# Side-chain swaps in a minibinder against a cyclin-like domain

The starting design is an 89-residue minibinder that lays its second and third helices against a cyclin-like domain-containing protein from Percomorphaceae. Nothing here has been assayed: all structures and effects on binding are model predictions.

Target sequence: MAVHRGPSTKWLFTREQLENTPSRRCGIEADKELAYRQQAANLIQEIGQRLNVSQLIINTAIVYMHRFYMIHSFTKFNRNIISQTTLFLAAKVEEQPRKLEHVIKIAHAWINPQDPPLDTKSNVSKLSEVLRSLGLCQYIIF

Starting binder: DREEFERLSEKAIDLARKILESGSIDSELLYEFFRTLTQLIDYLDLEDFAQLVFGFFIVSSDDSEDFEKFEKDFEELVEVLERIVRRRR

Here is the predicted structure of the unmutated complex.
Amino acid sequence: MAVHRGPSTKWLFTREQLENTPSRRCGIEADKELAYRQQAANLIQEIGQRLNVSQLIINTAIVYMHRFYMIHSFTKFNRNIISQTTLFLAAKVEEQPRKLEHVIKIAHAWINPQDPPLDTKSNVSKLSEVLRSLGLCQYIIF
Amino acid sequence: DREEFERLSEKAIDLARKILESGSIDSELLYEFFRTLTQLIDYLDLEDFAQLVFGFFIVSSDDSEDFEKFEKDFEELVEVLERIVRRRR
Repeated sequence: MAVHRGPSTKWLFTREQLENTPSRRCGIEADKELAYRQQAANLIQEIGQRLNVSQLIINTAIVYMHRFYMIHSFTKFNRNIISQTTLFLAAKVEEQPRKLEHVIKIAHAWINPQDPPLDTKSNVSKLSEVLRSLGLCQYIIF
Repeated sequence: DREEFERLSEKAIDLARKILESGSIDSELLYEFFRTLTQLIDYLDLEDFAQLVFGFFIVSSDDSEDFEKFEKDFEELVEVLERIVRRRR
């Protein structure tokens, strides 16, 4: 738990907090949660490289992903979606934005290389899912 | 650019009016409105972006099939959009 109030301390967690994340309370074991976090970080790295964003943006997105999953469970928010969401957000925060539809299309192509290219004009479900995730991300920026 | 922002803004507001006037949750109109929003957010600063996407989160989080409840949340989202457009034009 945080010892003092302030922007820099609200993302400092005790050992007990790290062992009692929302994912753990939803039944995900520690090893599985760690694997999910590693997978999401790897996904952010790969998509970020394909988006031609800086390593600073990639690292920022990875931090945002870890912060997100300290307050939300992997059982409720798909790590493939959150990886795209945090990348878009990080690029925007670092003032090197990418278009949201472009981020979604690149992510789809990398995650599903054997599928046809994503048609964002017709895929309402994917668009809505990413937008909704963005609406939850305000607190993780600081 | 500014011309594209104005085009997208006019489109989004026109779609919002059609949705409210229809009296029902028309999935095709909603899809086009949300797609227009995703293009529009590319032009927003962080503060306006955060307000708009939070409004969308509220509208999309209500799984009620009640148009009156949807309408209330949707009108609030449209008010946020209109304020952003007015300020940024």

On binder helix 2, Tyr31, Arg35 and Thr38 cover the target's Leu100, Lys121, Val124 and Leu127, and binder Asp42 hydrogen-bonds to the backbone of target Leu100. The binder's backbone at Ile41 and Leu44 holds target Lys92. On helix 3, binder Phe49 meets the target's Phe88, Leu89, Lys92 and Leu134, while binder Val53, Phe56 and Phe57 follow a target helix from Leu131 to Leu136.

## Candidate 1: Phe54 to Arg, Phe57 to Tyr

Binder Phe54 only grazes target Gly135 and Gln138, while Phe57 rests against target Arg132, Gly135 and Leu136. As I read the prediction, swapping them for Arg and Tyr is a large gain for binding, and this becomes the running best.

Tyr57 keeps the same partners and Arg54 just reaches Gly135, so the contacts do not explain the gain. More polar side chains may suit this edge of the interface, but neither swap can be credited alone.

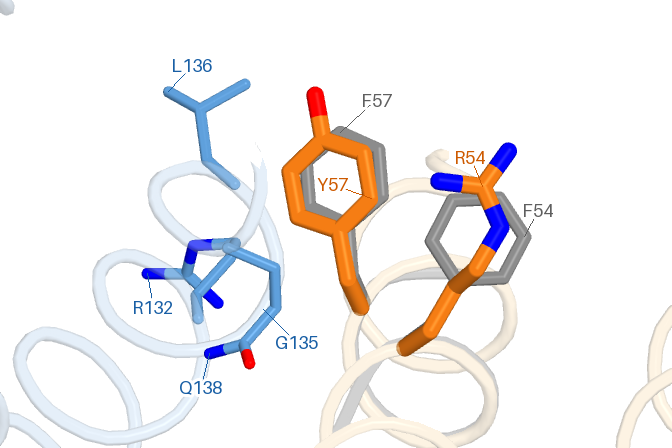
Phe57 to Tyr and Phe54 to Arg, with old side chains gray, new ones orange, and target Arg132, Gly135, Leu136 and Gln138 blue. Dashes in these pictures mark polar contacts in a single prediction; the description keeps to bonds found in a majority of the models.

## Candidate 2: Arg35 to Ala, Asp42 to Glu, Tyr57 to Trp

Binder Arg35 lies along target Lys121 and Leu127, Asp42 engages target Lys99 and Leu100, and Tyr57 covers target Arg132, Gly135 and Leu136. The binder bearing these swaps is predicted to stick far worse than the running best, which stands.

Trp57 keeps its partners, but Ala35 gives up Lys121 and Glu42 loses the hydrogen bond to Leu100. Glutamate's extra carbon may misplace the carboxylate, though the blame could be shared.

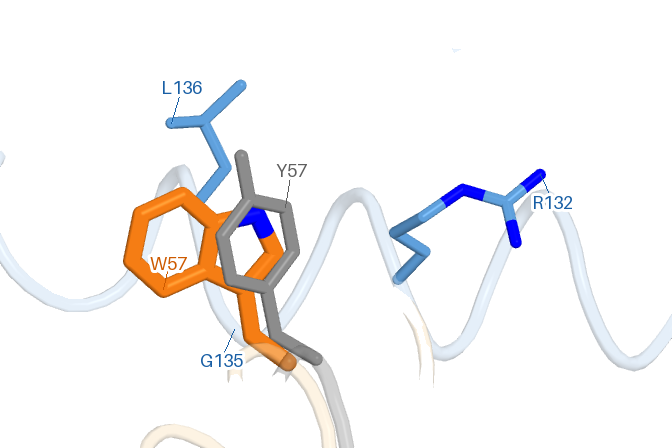
Tyr57 to Trp beside target Arg132, Gly135 and Leu136.

## Candidate 3: Leu44 to Ile

Binder Leu44, in the loop between helices 2 and 3, bonds to target Lys92 through its backbone. Leu44 to Ile, compared with the running best, is predicted to reduce affinity sharply, and it is dropped.

The Lys92 bond survives, but binder Asp42 loses its bond to target Leu100. Isoleucine branches close to the backbone and may distort the loop enough to displace that neighbour.

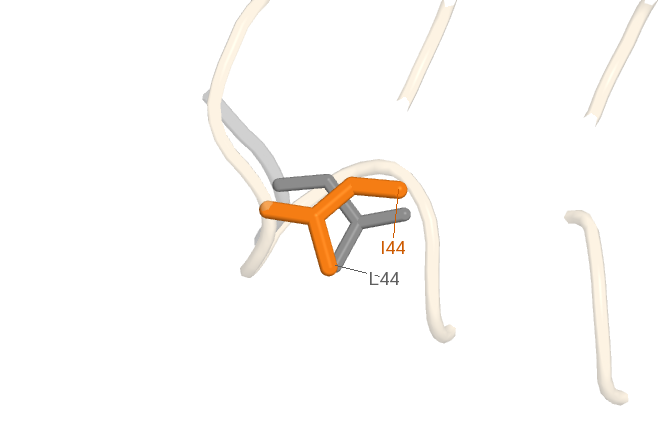
Leu44 to Ile, with no target residue near enough to draw.

## Candidate 4: Phe49 to Tyr, Ala50 to His

Binder Phe49 sits among target Phe88, Leu89, Lys92, Leu134 and Gln138, the last of which Ala50 also touches. Introducing Tyr and His here greatly lowers predicted affinity, so neither is kept.

Tyr49 loses only Gln138, and His50 still meets it. A hydroxyl in a largely oily pocket could be costly, as could a polar ring next door, but these causes are not separated.

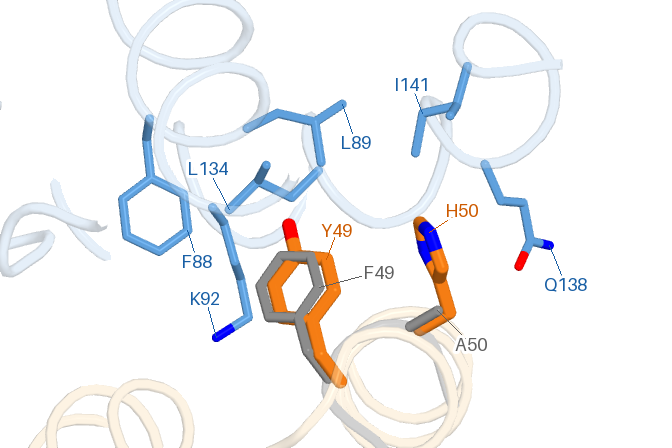
Phe49 to Tyr and Ala50 to His among target Phe88, Leu89, Lys92, Leu134, Gln138 and Ile141.

## Candidate 5: Ala50 to Leu

Binder Ala50, on helix 3, offers just a methyl group to target Gln138. The way I see it, Ala50 to Leu is a predicted gain for binding, and it joins the running best.

Leu50 keeps Gln138 and extends to target Ile141. That added hydrophobic contact probably outweighs binder Phe49 slipping off target Leu89.

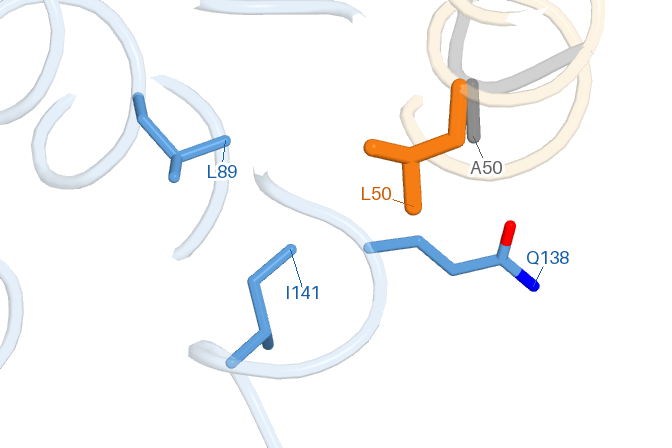
Ala50 to Leu near target Leu89, Gln138 and Ile141.

## Candidate 6: Arg35 to Tyr, Tyr57 to Thr

Binder Arg35 leans on target Lys121, and Tyr57 on target Arg132, Gly135 and Leu136. The binder bearing Tyr35 and Thr57 is modelled to stick better than the running best and replaces it.

Tyr35 hydrogen-bonds to target Glu101 and lies against Lys121 and Leu127, while binder Tyr31 gains a bond to the backbone of target Thr120. Thr57 loses Arg132. I suspect the benefit comes from trading a positive charge beside a lysine for a hydrogen-bonding ring, though the swaps arrive together.

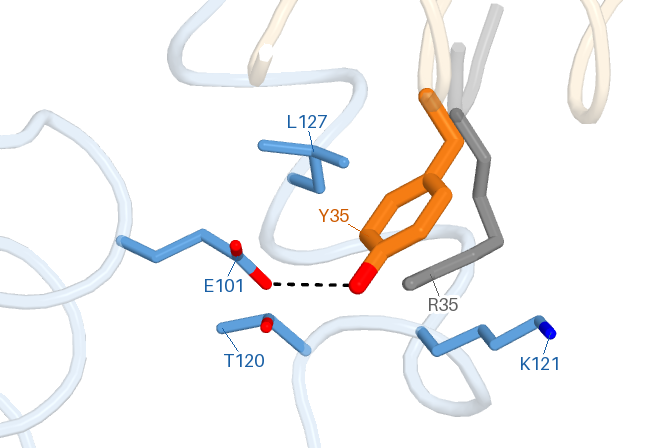
Arg35 to Tyr with target Glu101, Thr120, Lys121 and Leu127.

## Candidate 7: Tyr35 to Arg, Phe56 to Asn

Binder Tyr35 spans target Glu101, Lys121 and Leu127, and Phe56 covers target Leu131. This pair of swaps, compared with the running best, is predicted to reduce affinity severely and is discarded.

Arg35 finds no lasting partner, and Asn56 only skims target Leu131 and Arg132. Removing aromatic contact from both helices likely explains the drop.

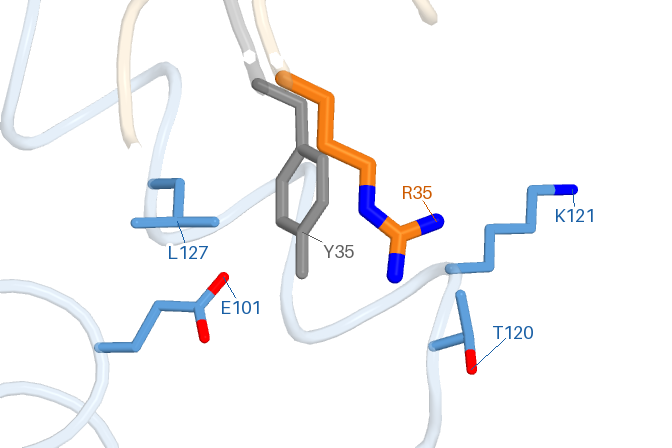
Tyr35 to Arg with target Glu101, Thr120, Lys121 and Leu127.

## Candidate 8: Phe34 to Ile, Ile41 to Val, Thr57 to Tyr

Binder Phe34 hardly reaches target Leu131, Ile41 contacts target Phe88, Lys92 and Leu100, and Thr57 touches target Gly135 and Leu136. Introducing these swaps raises computed affinity, and all three carry forward.

Ile34 nestles against target Val124, Leu127 and Ser128, Val41 gives up only Phe88, and Tyr57 recovers target Arg132. A closer fit at 34 and the restored ring at 57 are both plausible contributors.

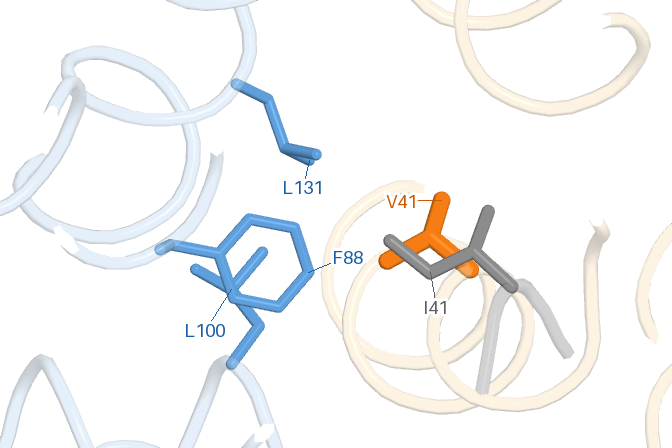
Ile41 to Val near target Phe88, Leu100 and Leu131.

## Candidate 9: Glu47 to Arg, Ser61 to Glu

On binder helix 3, Glu47 has no stable target partner, and Ser61 hydrogen-bonds to target Arg132. I read the prediction for these swaps as a non-event for binding, and the running best stays.

Neither new side chain holds on to the target, which suggests that the serine's bond is dispensable.

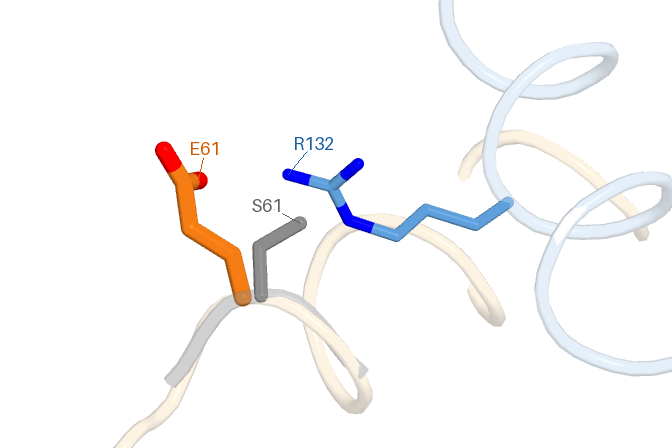
Ser61 to Glu beside target Arg132.

## Candidate 10: Asp14 to Ser, Thr38 to Ala, Asp45 to Arg

Binder Asp14 is off the interface on helix 1, Thr38 touches target Leu100, Glu101 and Leu127, and loop residue Asp45 brushes target Lys92. The binder bearing these swaps is expected to stick about as well as the running best and is not adopted.

Ala38 retains only Leu127, and Ser14 and Arg45 make no persistent contact. Binder Arg54 gains a bond to the backbone of target Gly135, perhaps offsetting small losses.

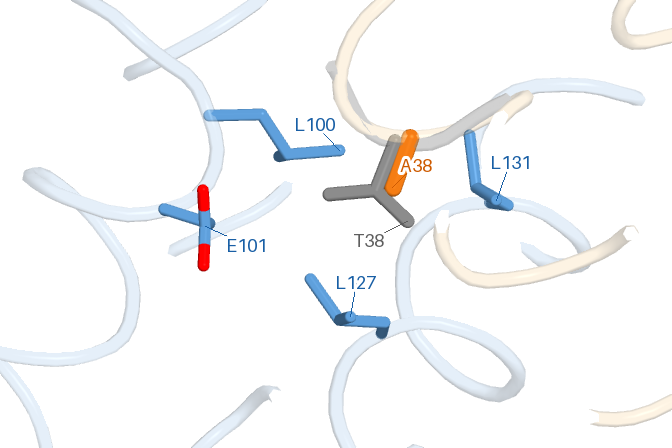
Thr38 to Ala with target Leu100, Glu101, Leu127 and Leu131.

## Candidate 11: Thr38 to Ala

Binder Thr38, facing target Leu100, Glu101 and Leu127, now changes alone. Thr38 to Ala is predicted to roughly preserve the affinity of the running best, which keeps its threonine.

Ala38 again holds only Leu127. Binder Val41 picks up target Leu131 as binder Ile34 leaves Leu127, so the helix seems able to resettle around a smaller side chain.

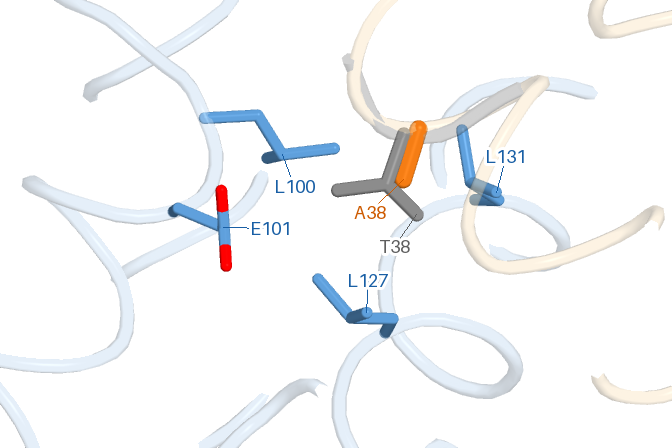
Thr38 to Ala facing target Leu100, Glu101, Leu127 and Leu131.

## Candidate 12: Tyr31 to Leu, Val41 to Tyr

Binder Tyr31 rests on target Val124, and Val41 touches target Leu100 while its backbone bonds to Lys92. Introducing Leu31 and Tyr41 lowers modelled affinity, and both are left behind.

Leu31 keeps Val124. Tyr41 keeps the backbone bond but trades Leu100 for target Leu131 and Leu134, and binder Ile34, Thr38 and Val53 each shed contact. The bulky ring may wedge the surfaces apart.

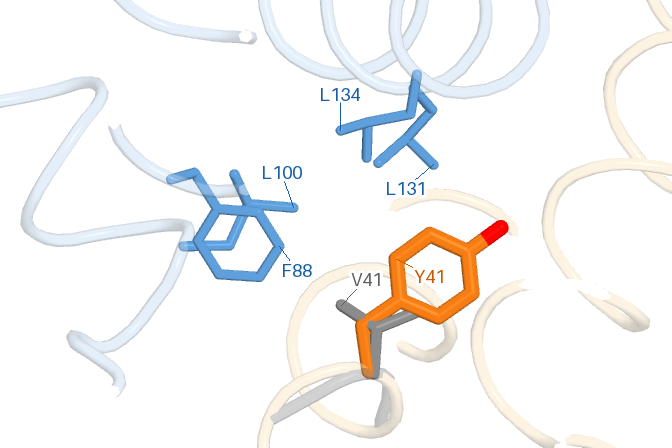
Val41 to Tyr among target Phe88, Leu100, Leu131 and Leu134.

## Candidate 13: Ser61 to Glu

Binder Ser61, hydrogen-bonded to target Arg132, is swapped by itself. To my eye, Ser61 to Glu is a predicted non-event for binding, leaving the running best in place.

This time Glu61 forms a salt bridge with Arg132. Such a pair at the rim may earn little more than it costs to draw the charges away from water.

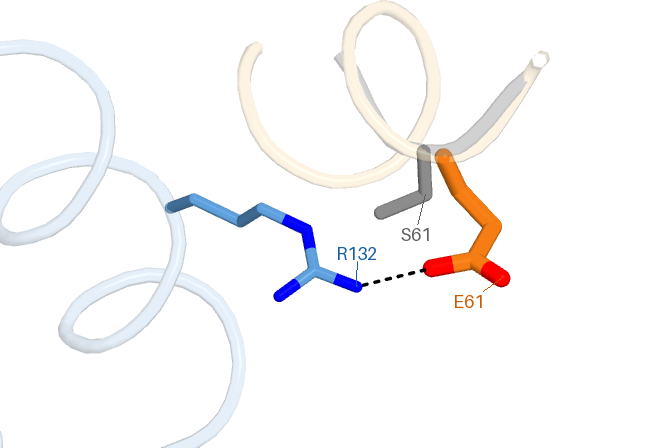
Ser61 to Glu next to target Arg132.

## Candidate 14: Tyr31 to Leu, Leu37 to Tyr, Asp42 to Trp

Binder Tyr31 meets target Val124, Leu37 grazes target Leu131, and Asp42 touches target Lys99 and bonds to Leu100. The binder bearing these swaps is predicted to stick worse than the running best and is set aside.

Leu31 keeps Val124, Tyr37 settles against Leu131, and Trp42 spreads over target Pro97, Arg98 and Lys99 without the Leu100 bond. Binder Ile34 and Tyr35 both leave target Leu127. The added surface apparently fails to repay these losses.

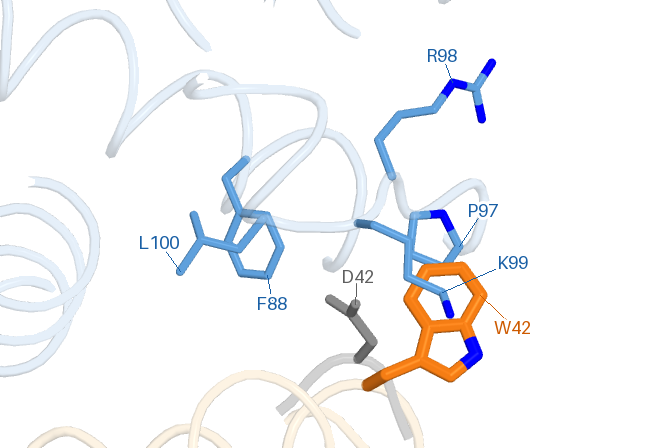
Asp42 to Trp with target Phe88, Pro97, Arg98, Lys99 and Leu100.

## Candidate 15: Thr38 to Ala, Glu47 to Arg

Binder Thr38 contacts target Leu100, Glu101 and Leu127, whereas Glu47 is unengaged. These swaps, compared with the running best, are predicted to leave affinity much the same and are not retained.

The contacts shift as they do with Ala38 alone, and Arg47 stays unengaged, which probably explains why its reversed charge matters little.

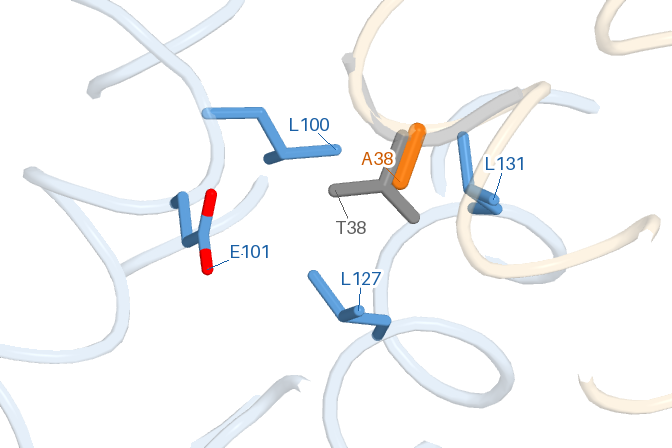
Thr38 to Ala near target Leu100, Glu101, Leu127 and Leu131.

## Candidate 16: Glu47 to Arg, Val53 to Thr

Binder Glu47 lacks a steady partner, while Val53 lies against target Leu134 and Gly135. Introducing Arg47 and Thr53 keeps predicted affinity about level, so the running best is unchanged.

Thr53 holds Leu134 but not Gly135, and Arg47 remains free. Threonine's valine-like shape probably preserves enough of the fit.

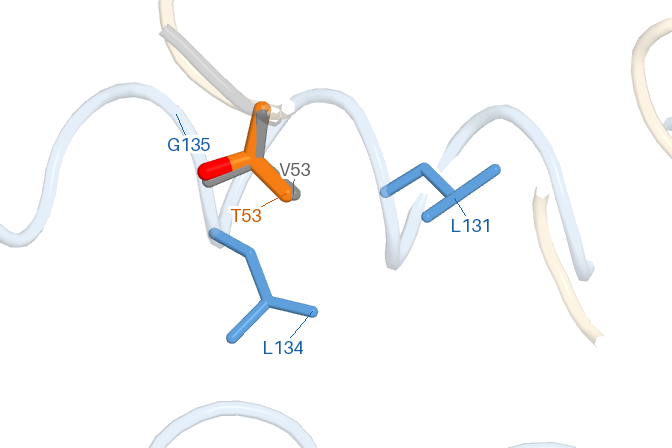
Val53 to Thr with target Leu131, Leu134 and Gly135.

## Candidate 17: Val41 to Met, Arg54 to Tyr, Ser60 to Lys

Binder Val41 engages target Lys92 and Leu100, Arg54 skims target Gly135, and Ser60 touches target Arg132. The way I see it, this trio is a computed loss for binding, and none carries forward.

Met41 moves to target Leu131, losing Leu100 and the backbone bond to Lys92. Tyr54 and Lys60 keep the old partners, but binder Ser61 no longer bonds to Arg132. Extra length at 41 or repulsion between Lys60 and Arg132 could be responsible.

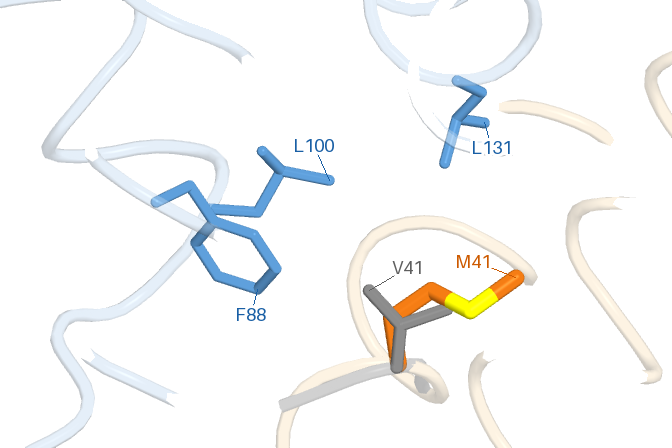
Val41 to Met near target Phe88, Leu100 and Leu131.

## Candidate 18: Asp1 to Ser, Val53 to Thr

Asp1, at the binder's tip, makes no lasting target contact, and binder Val53 meets target Leu134 and Gly135. The binder bearing these swaps is modelled to stick about as well as the running best, which stands.

Ser1 stays free and Thr53 again keeps only Leu134, suggesting that the Gly135 contact contributes little.

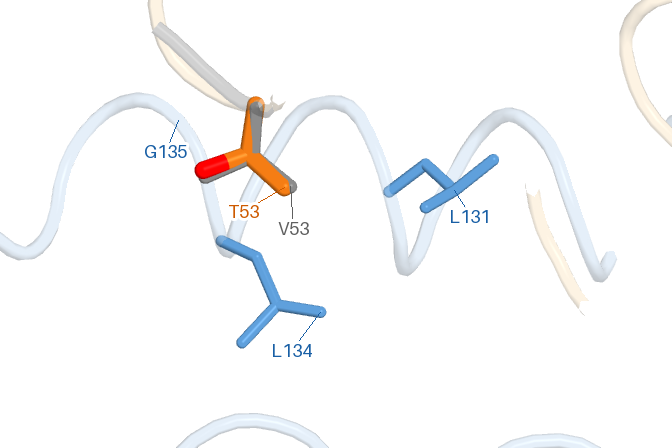
Val53 to Thr beside target Leu131, Leu134 and Gly135.

## What this target wants from a binder

The overall best is candidate 8, predicted to bind far better than the start. It carries Phe34 to Ile, Arg35 to Tyr, Ile41 to Val, Ala50 to Leu, Phe54 to Arg and Phe57 to Tyr.

Final binder: DREEFERLSEKAIDLARKILESGSIDSELLYEFIYTLTQLVDYLDLEDFLQLVRGFYIVSSDDSEDFEKFEKDFEELVEVLERIVRRRR

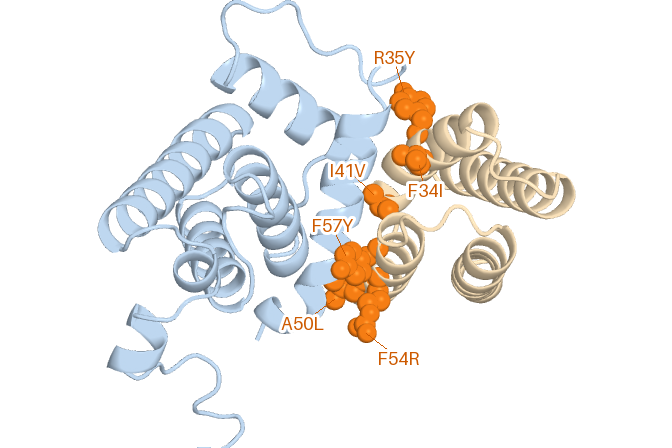
The final complex, with the target pale blue, the binder pale orange and side chains that differ from the start as orange spheres.

The predictions favor a hydrophobic face on binder helix 3: Phe49 against target Phe88 and Leu134, Leu50 reaching target Ile141, and rings at 56 and 57 over target Leu131 to Leu136. On helix 2 they favor Ile34 against target Val124 and Leu127, Tyr35 bonded to target Glu101, and a compact residue at 41. Only Leu50 is shown to help alone; the other retained swaps arrive in groups.

They also favor preserving the turn between these helices, where binder Asp42 bonds to target Leu100 and the binder's backbone holds target Lys92. Every candidate that loses one of those bonds fares worse. Ile at 44 is best avoided, and the grouped swaps argue more tentatively against bulk at 41, replacing Asp42, and polar substitutions at 49, 50 or 56. Binder positions 38, 47, 53 and 61 tolerate the swaps tried, and even a salt bridge to target Arg132 brings no clear predicted gain.